# Reading a nanobody interface on an excinuclease ABC C subunit domain protein

A leucine near the C-terminal end of this bacterial excinuclease ABC C subunit domain protein played a double role in the starting model. It packed against aromatic residues from the nanobody's CDR1 and CDR3, and its backbone hydrogen bonded to the backbone of CDR3.

Target sequence: MTKKGYVYILSNPRKTVLYTGVTGNLGKQVFAHKNKIAEGFTRSYDCNDLVYYEIKDSLEKAQVREKEIQSECRLGKEALIKRFNPEWKDLSDELLAIKKR

Starting nanobody: QVQLVESGGGLVQAGGSLRLSCAASGRTSEVFQYGWYRQAPGKQRELVAAITIKDRPQYGDFVKGRFTISRGNAKNTVYLQMNSLSVEDTAVYYCAAHRKFLPDDDDDDDDDNVYWGQGTQVTVSS

This is the structural model for those sequences.
């Protein structure tokens, strides 16, 4: 059984900028964005809110899905978010376990 | 560790309905999302529906409004209401539970963070 892959969308607080990414470890990636450790586009545009994600059966399937989502216009990405997370809440805390002391 | 037990499968005529149930037990506080997947013979497993612990549903494209995922009042039971069934829906349906991530855990890069049930057969006759 292959390791799961995740495709996700981040947003800035004003919901004006979207970033689509893929990862083998969504929790680690979300943690990096929330702590502004990840460099590049998301840091430059303050895209740290996790507003959408999909779980895929493999990283390869997630990569295919990422390209599909990236090819969508803004309205297409907004439709995915609206169906899953209509209030555009930051989903980060739902994914993370409480760390042991 | 989370245990998942599916029920409610069976034989149904095309156009009919079934309601699948998945009872979760064990460390269910470790779960952030439940899902129903299906696999027909010779086909790849595919997502049918998922629901987060905050009750955010997600559906596969083929569902087209026919199925509804929900959770019971006690939050440890996940349902899949399947309406307008067709022969193409014939498959084994699996309940899955996805584990929450530890914020700084590096050791789980290769782990499968999913618990699976044993599956329940749904057969739709024409």
């Amino acid at each position: 059984m292959t390791k799961k892959g995740y495709v996700y969308i981040l947003s800035n607080p004003r919901k004006t900028v979207l970033y689509t990414g893929v990862t083998g470890n969504l929790g680690k990636q979300v943690f990096a964005h929330k702590n502004k450790i990840a460099e590049g586009f998301t840091r430059s545009y303050d895209c740290n809110d996790l507003v959408y994600y999909e779980i895929k059966d493999s990283l390869e399937k997630a990569q295919v899905r990422e390209k599909e989502i990236q090819s969508e216009c803004r309205l297409g990405k907004e439709a995915l978010i609206k169906r899953f997370n209509p209030e555009w809440k930051d989903l980060s805390d739902e994914l993370l376990a409480i760390k042991k002391r | 560790q989370v245990q998942l037990v599916e029920s409610g499968g069976g034989l149904v005529q095309a156009g009919g309905s079934l309601r699948l149930s998945c009872a979760a037990s064990g460390r269910t506080s470790e779960v952030f999302q439940y899902g129903w997947y299906r696999q027909a013979p010779g086909k790849q497993r595919e997502l049918v529906a998922a629901i987060t612990i905050k009750d955010r549903p997600q559906y596969g494209d083929f569902v087209k409004g026919r199925f509804t995922i929900s959770r019971g009042n006690a939050k440890n039971t996940v349902y899949l209401q399947m309406n307008s069934l067709s022969v193409e829906d014939t498959a084994v349906y699996y309940c899955a539970a996805h584990r929450k991530f530890l914020p700084d855990d590096d050791d789980d890069d290769d782990d499968d963070n999913v618990y699976w049930g044993q599956g329940t057969q749904v057969t739709v006759s024409s």

All structures and binding effects described here were computed, and none was measured. Numbering runs sequentially along each chain, without an antibody scheme. Every edit was made in the nanobody, and each candidate was compared with the baseline, meaning the best design up to that point.

## 1. Gln33 to Leu, Arg56 to Lys and Lys100 to Leu

Gln33 in CDR1 hydrogen bonded to target Tyr53. Arg56 in CDR2 lay against target Phe84 and Leu91, hydrogen bonded to Asn85 and formed a salt bridge with Glu94. Lys100 in CDR3 ran along target Leu95, Leu96 and Ala97.

Together, the edits were predicted to weaken binding and were dropped. The nanobody shifted, with Leu33 meeting target Ile55 and Leu100 meeting target Gly27 and Leu95. Lys56 retained only target Phe84, and binder Phe101 lost its backbone bond to target Leu95. Losing the arginine's network was a plausible cause, though it was not isolated.

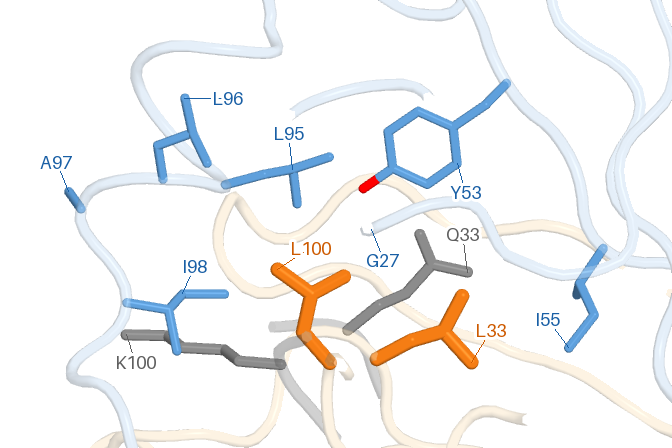
Lys100 to Leu and Gln33 to Leu, with old side chains in gray, new ones in orange, and target residues including Tyr53, Ile55 and Leu95 in blue. Throughout, dashed lines are the polar contacts of just the one model drawn; the text counts only contacts that most of the models share.

## 2. Pro103 to Phe

Pro103 in CDR3 rested against target Phe31 and Lys99. Phenylalanine left predicted binding about the same, so proline stayed. The new ring still met target Phe31 and exchanged Lys99 for Leu96, apparently an even trade despite the added hydrophobic surface.

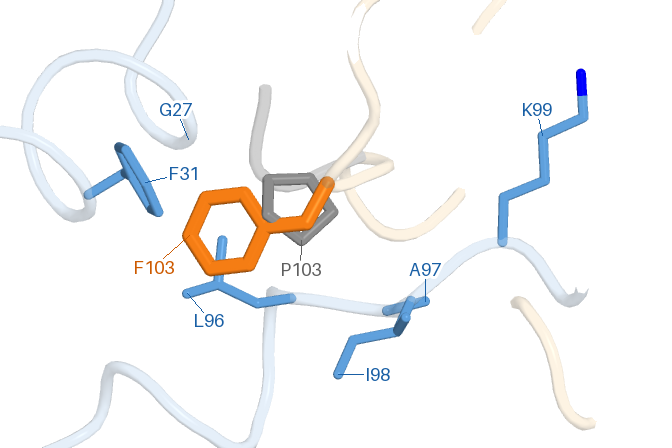
Pro103 to Phe beside target Phe31, Leu96 and Lys99.

## 3. Pro103 to Met

The same proline, next to target Phe31 and Lys99, became a flexible methionine. The modelled interface was no better or worse, and the baseline stood. Met103 touched target Phe31 and Leu96 and made a backbone hydrogen bond with Ala97. Meanwhile, binder Asp104 lost its salt bridge to target Lys99, which may have cancelled the gain.

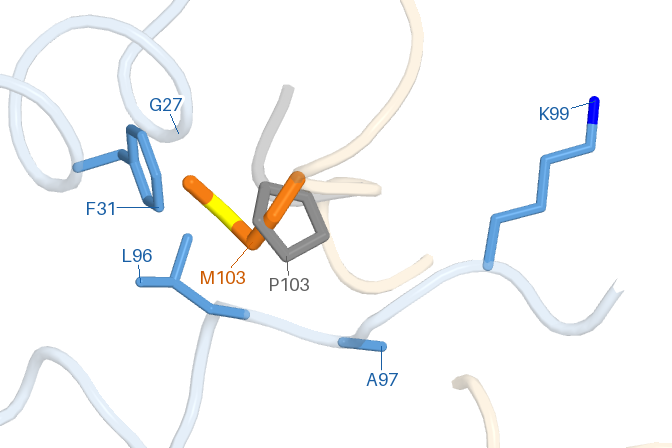
Pro103 to Met with target Phe31, Leu96, Ala97 and Lys99.

## 4. Phe32 to Tyr

Phe32 in CDR1 sat against target Tyr53, Ile55 and Leu95. Adding a hydroxyl was predicted to strengthen binding, and this candidate became the baseline.

Tyr32 itself kept only target Leu95, and binder Arg56 lost its hydrogen bond to target Asn85. However, binder Phe101 gained packing against target Lys28, Phe31 and Leu96. The benefit may therefore have come indirectly from the seating of CDR3, since the tyrosine's own contacts did not explain it.

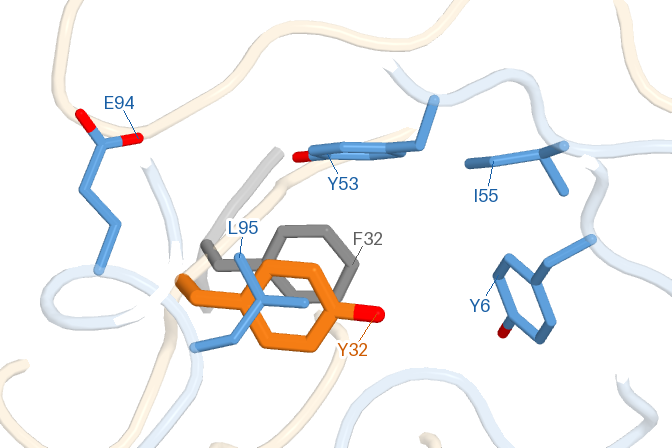
Phe32 to Tyr near target Tyr53, Ile55 and Leu95.

## 5. Tyr32 to Ala, Pro57 to Met and Phe101 to Thr

Tyr32 touched target Leu95, while Pro57 in CDR2 grazed target Phe84. Phe101 in CDR3 nestled among target Gly27, Lys28, Phe31 and Leu96, with backbone hydrogen bonds to Leu95 and Ala97.

This candidate was expected to be a weaker binder and was set aside. Ala32 only brushed target Glu94, and Met57 remained peripheral. Thr101 preserved the backbone bonds but lost target Lys28 and Phe31. Replacing both aromatic rings with small side chains probably removed useful packing.

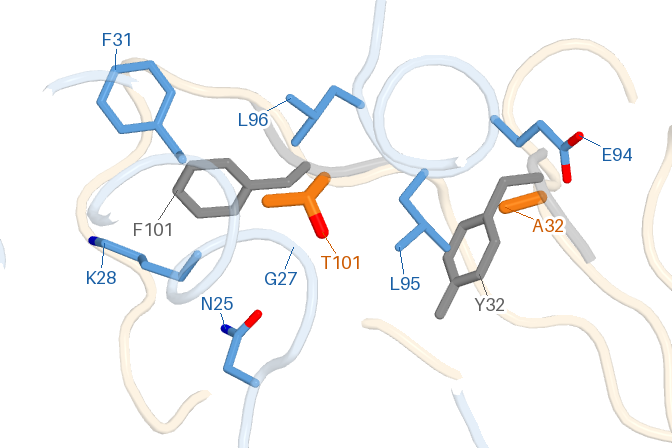
Phe101 to Thr and Tyr32 to Ala with target Gly27, Lys28, Phe31 and Leu95.

## 6. Phe101 to Leu

Here Phe101 was edited alone, removing the ring that met target Gly27, Lys28, Phe31 and Leu96. The modelled interface deteriorated, so phenylalanine was retained. Leu101 kept the backbone bonds to target Leu95 and Ala97, but its packing shrank to Gly27. Hydrophobicity alone seemed insufficient, probably because a broad ring spans this surface better than a shorter, branched side chain.

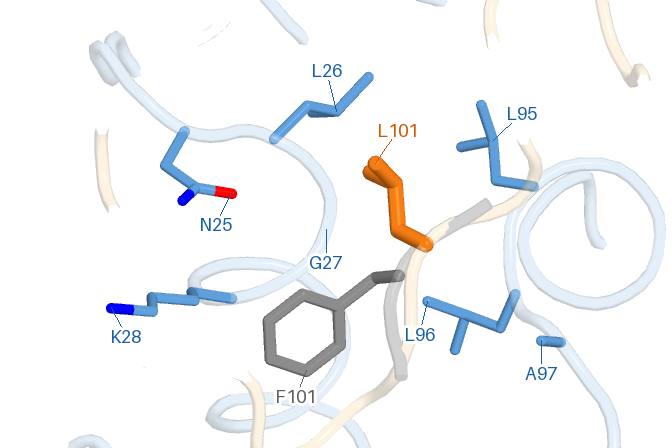
Phe101 to Leu beside target Gly27, Lys28, Leu95 and Ala97.

## 7. Gln33 to Met

Gln33 hydrogen bonded to target Tyr53 and, in this baseline, also leaned on Ile55. The methionine version was expected to be a stronger binder and was carried forward.

Met33 gave up the hydrogen bond and stayed on target Ile55, while binder Tyr32 picked up target Tyr53. A flexible, nonpolar side chain likely suited the isoleucine better than an amide did. Leucine had reached the same residue in candidate 1, but the accompanying edits obscured its effect.

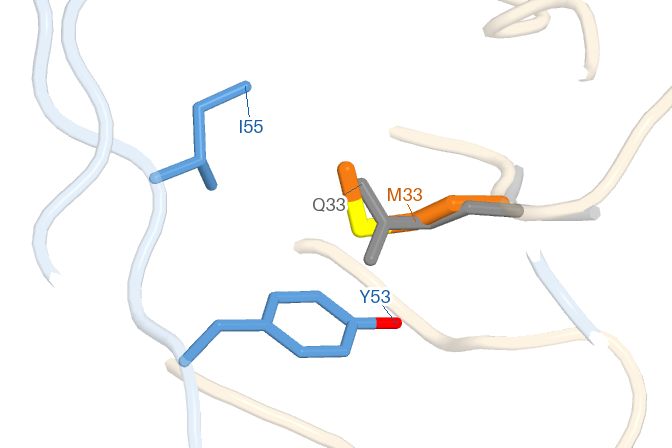
Gln33 to Met next to target Tyr53 and Ile55.

## 8. Tyr32 to Leu, Gln58 to His and His98 to Thr

Tyr32 now contacted target Tyr53 and Leu95. Gln58 in CDR2 hydrogen bonded to the backbone of target Ile55, and His98 in CDR3 lightly touched target Tyr6 and Ile55.

The combination was predicted to weaken binding greatly and was discarded. Leu32 kept only target Leu95. His58 traded the backbone bond for one to target Tyr53 and packed against Tyr53, Ile55 and Phe84, while Thr98 bonded to target Lys4. These gains may not have covered the loss of the aromatic ring and backbone bond, but no single edit could be blamed.

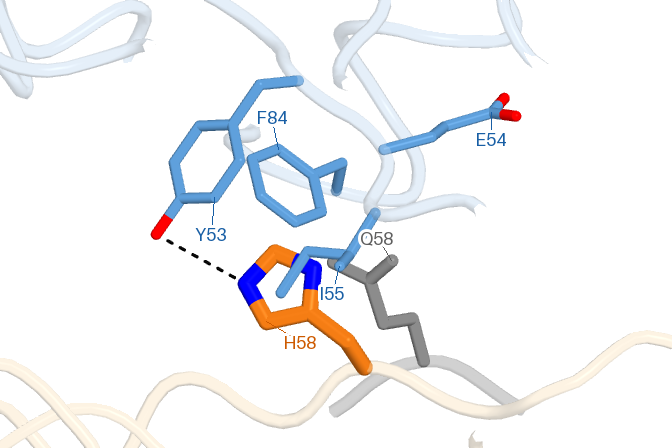
Gln58 to His among target Tyr53, Glu54, Ile55 and Phe84.

## 9. Thr52 to Ile, His98 to Trp and Asp110 to Arg

Thr52 in CDR2 skimmed target Tyr53 and Glu94, and His98 skimmed target Tyr6 and Ile55. Asp110 in CDR3 had no consistent partner.

The modelled interface deteriorated sharply, leaving the baseline in place. Ile52 packed against target Tyr53 and Phe84, Trp98 covered target Lys4, Tyr6 and Ile55 with a hydrogen bond to Tyr6, and Arg110 hardly reached target Asn25. Binder Lys54, however, left target Glu94 and sat near the like-charged target Lys89. The extra bulk may have disturbed the surrounding fit even as it added contacts.

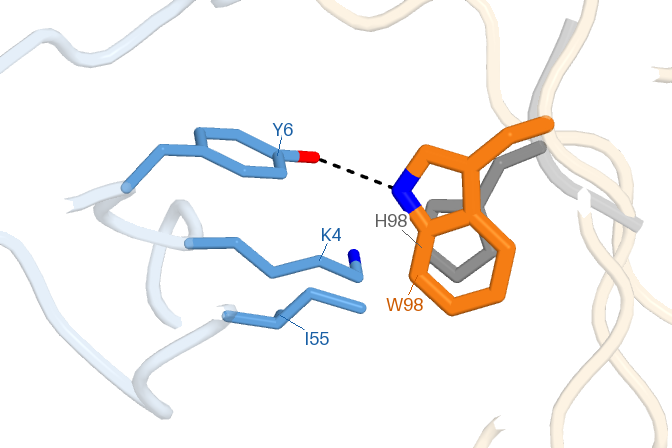
His98 to Trp with target Lys4, Tyr6 and Ile55.

## 10. Ile53 to Thr, His98 to Gln and Lys100 to Arg

Ile53 in CDR2 made no lasting contact, His98 was at the fringe of target Tyr6 and Ile55, and Lys100 followed target Leu95 through Ala97. These edits were predicted to strengthen binding, and all three entered the baseline.

Gln98 hydrogen bonded to target Lys4 and Tyr6, as suits an amide that can both accept and donate. Arg100 kept the lysine's contacts and extended to target Glu94, while Thr53 remained unengaged. The glutamine's bonds offered an appealing explanation, but the credit belonged to the set.

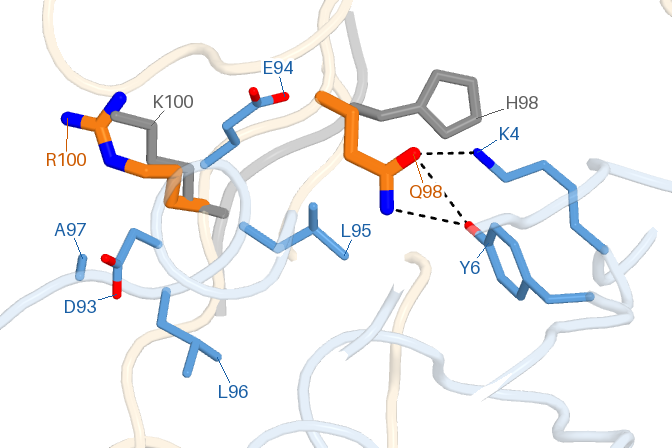
Lys100 to Arg and His98 to Gln with target Lys4, Tyr6, Glu94 and Leu95.

## 11. Leu102 to Ile

Leu102 in CDR3 lay against target Ala97 and Lys99. Predicted binding was essentially unchanged with its isomer, which was not adopted. Ile102 only grazed target Ala97, while binder Tyr32 reached target Glu94 and binder Gln44 bonded to target Thr2. Either the leucine's packing mattered little or those gains offset its loss.

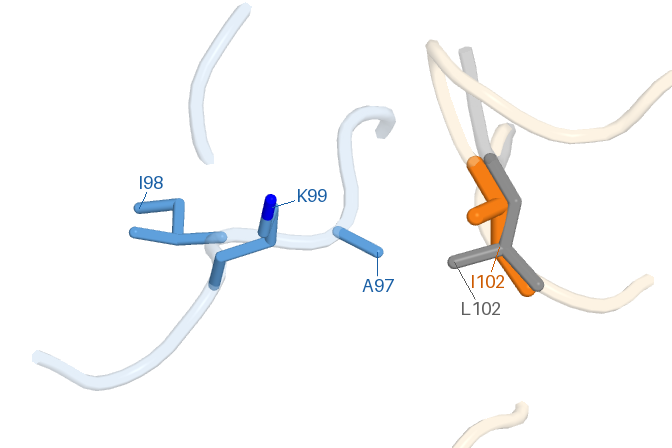
Leu102 to Ile beside target Ala97, Ile98 and Lys99.

## 12. Thr52 to Phe, Phe101 to Asp and Asp111 to Lys

Thr52 had marginal contact with target Tyr53 and Glu94, as did CDR3's Asp111 with target Lys3. Phe101 still combined packing around target Gly27 and Phe31 with backbone bonds to Leu95 and Ala97.

The result was expected to be a much weaker binder and was rejected. The nanobody moved, with Phe52 on target Tyr53 and Ile55 and Lys111 lacking a steady partner. Asp101 lost the backbone bonds and merely brushed target Asn25 and Lys28. Putting a small, charged group in the ring's place probably contributed, consistent with candidate 6.

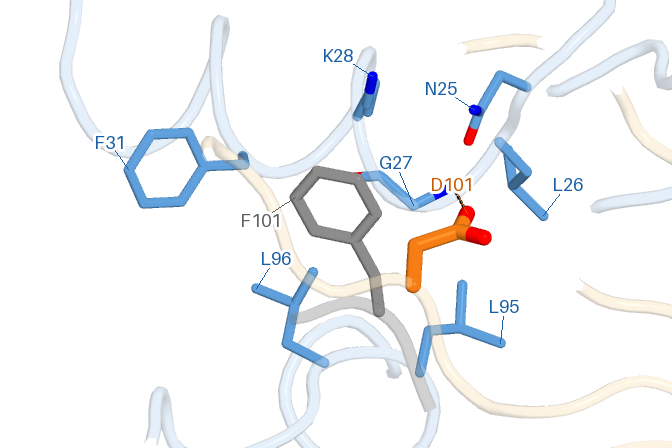
Phe101 to Asp near target Asn25, Lys28, Phe31 and Leu95.

## 13. Arg56 to Glu

Arg56 packed against target Phe84 and Leu91, paired with Glu94 and, in this baseline, again hydrogen bonded to Asn85. Reversing its charge was predicted to weaken binding severely, so arginine stayed.

The variant could not be placed reliably on the target, leaving its contacts unknown. Glutamate would presumably repel target Glu94, and it lacks both the reach and the hydrogen bond donors of arginine.

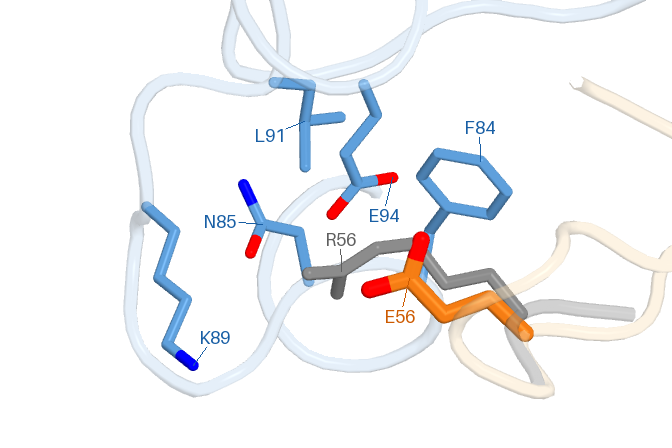
Arg56 to Glu, with the variant superimposed on the earlier pose, near target Phe84, Asn85, Leu91 and Glu94.

## 14. Tyr32 to Lys, Leu102 to Trp and Asp111 to Asn

Tyr32 rested on target Leu95, Leu102 met target Ala97 and Lys99, and Asp111 just reached target Lys3. The modelled interface deteriorated markedly, and none of the edits was kept.

Lys32 and Trp102 retained their predecessors' partners, and Asn111 gained hydrogen bonds to the backbone of target Thr2 and Lys4. Binder Arg100 lost target Leu95. The contacts did not explain so large a decline, although placing the charged Lys32 beside that leucine may have been costly.

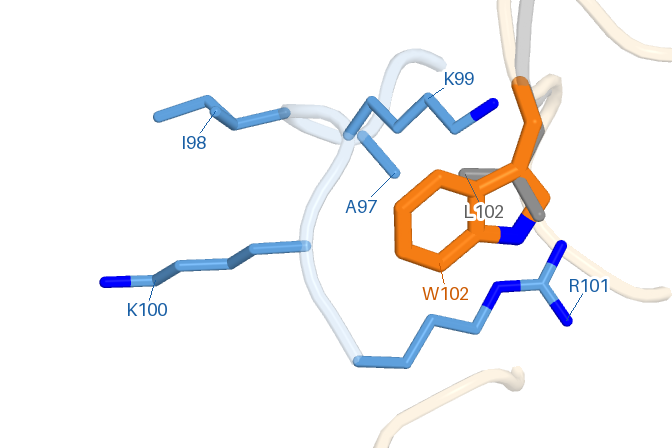
Leu102 to Trp alongside target Ala97, Ile98 and Lys99.

## 15. Asp109 to Ser

Asp109, within CDR3's run of aspartates, made glancing contact with target Asn25. Serine was expected to bind about equally well, and the baseline was unchanged. Ser109 and binder Asp111 both settled against target Lys3, suggesting that this part of the loop could rearrange at little cost or benefit.

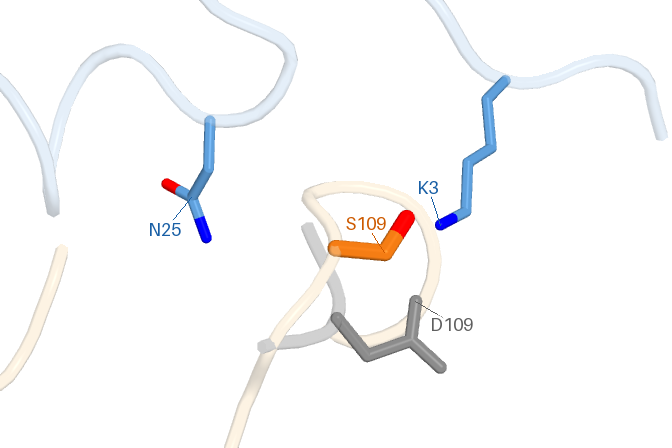
Asp109 to Ser with target Lys3 and Asn25.

## 16. Asp107 to Tyr

Asp107 in CDR3 formed a salt bridge with target Lys28. Replacing it made little difference to predicted binding, and aspartate remained. Tyr107 found no stable partner, while binder Gln44 gained a hydrogen bond to target Thr2. The salt bridge probably contributed little, as is common when water competes for a charge pair.

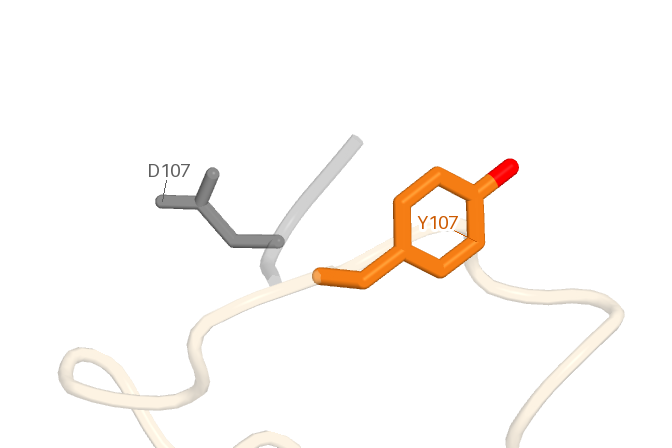
Asp107 to Tyr, with the old binder superimposed on the new pose and no target residue close enough to draw.

## 17. Tyr32 to Phe

This edit returned Tyr32, still against target Leu95, to its starting identity. The modelled interface held about level, so tyrosine stayed. Phe32 kept target Leu95, while binder Phe101 exchanged target Lys28, Phe31 and Leu96 for Leu26 and Leu95. The advantage seen in candidate 4 thus appeared to depend on context, with either ring serving in this later baseline.

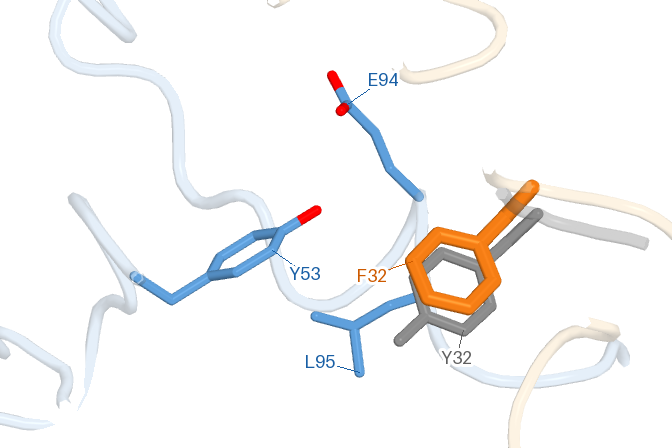
Tyr32 to Phe near target Tyr53, Glu94 and Leu95.

## 18. Arg100 to Leu

Arg100 stretched along target Glu94 through Ala97. Leucine was predicted to leave binding much as it was and was not carried forward. It retained target Leu95 and Ala97, suggesting that nonpolar packing sufficed here without a positive charge. This also made position 100 a less likely driver of candidates 1 and 10.

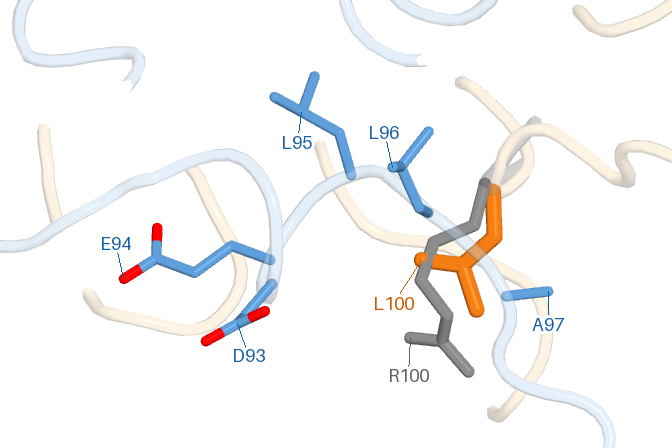
Arg100 to Leu along target Glu94, Leu95, Leu96 and Ala97.

## The resulting design and what the target wants

Candidate 10 was the best overall, carrying Phe32 to Tyr, Gln33 to Met, Ile53 to Thr, His98 to Gln and Lys100 to Arg. Its interface was modelled with confidence, and it was expected to be a much stronger binder than the starting nanobody.

Final sequence: QVQLVESGGGLVQAGGSLRLSCAASGRTSEVYMYGWYRQAPGKQRELVAAITTKDRPQYGDFVKGRFTISRGNAKNTVYLQMNSLSVEDTAVYYCAAQRRFLPDDDDDDDDDNVYWGQGTQVTVSS

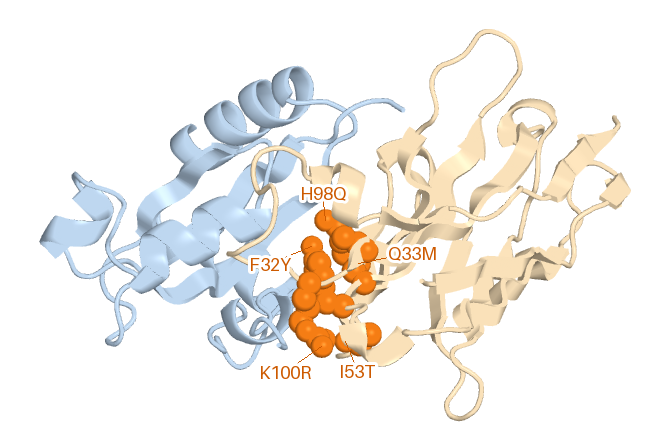
The whole final complex, with the target in pale blue, the binder in pale orange and side chains that differ from the start as orange spheres.

The predictions most clearly favored keeping two binder residues. Arg56 supplied a long, positive side chain for target Phe84, Asn85, Leu91 and Glu94. Phe101 supplied an aromatic ring near target Gly27 while its backbone paired with target Leu95 and Ala97.

Around them, the models favored nonpolar Met33 against target Ile55 and accepted either Tyr or Phe at binder position 32. With support only from combined edits, they also favored Gln58 bonding to the target backbone and Gln98 bonding to target Lys4 and Tyr6. Binder positions 100, 102, 103, 107 and 109 tolerated the single edits tried without a predicted gain.

The predictions argued against a negative charge at binder position 56 or a smaller side chain at 101, and more tentatively against losing the ring at 32 or adding bulk at 52 and 98. Extra contacts alone did not reliably improve predicted binding.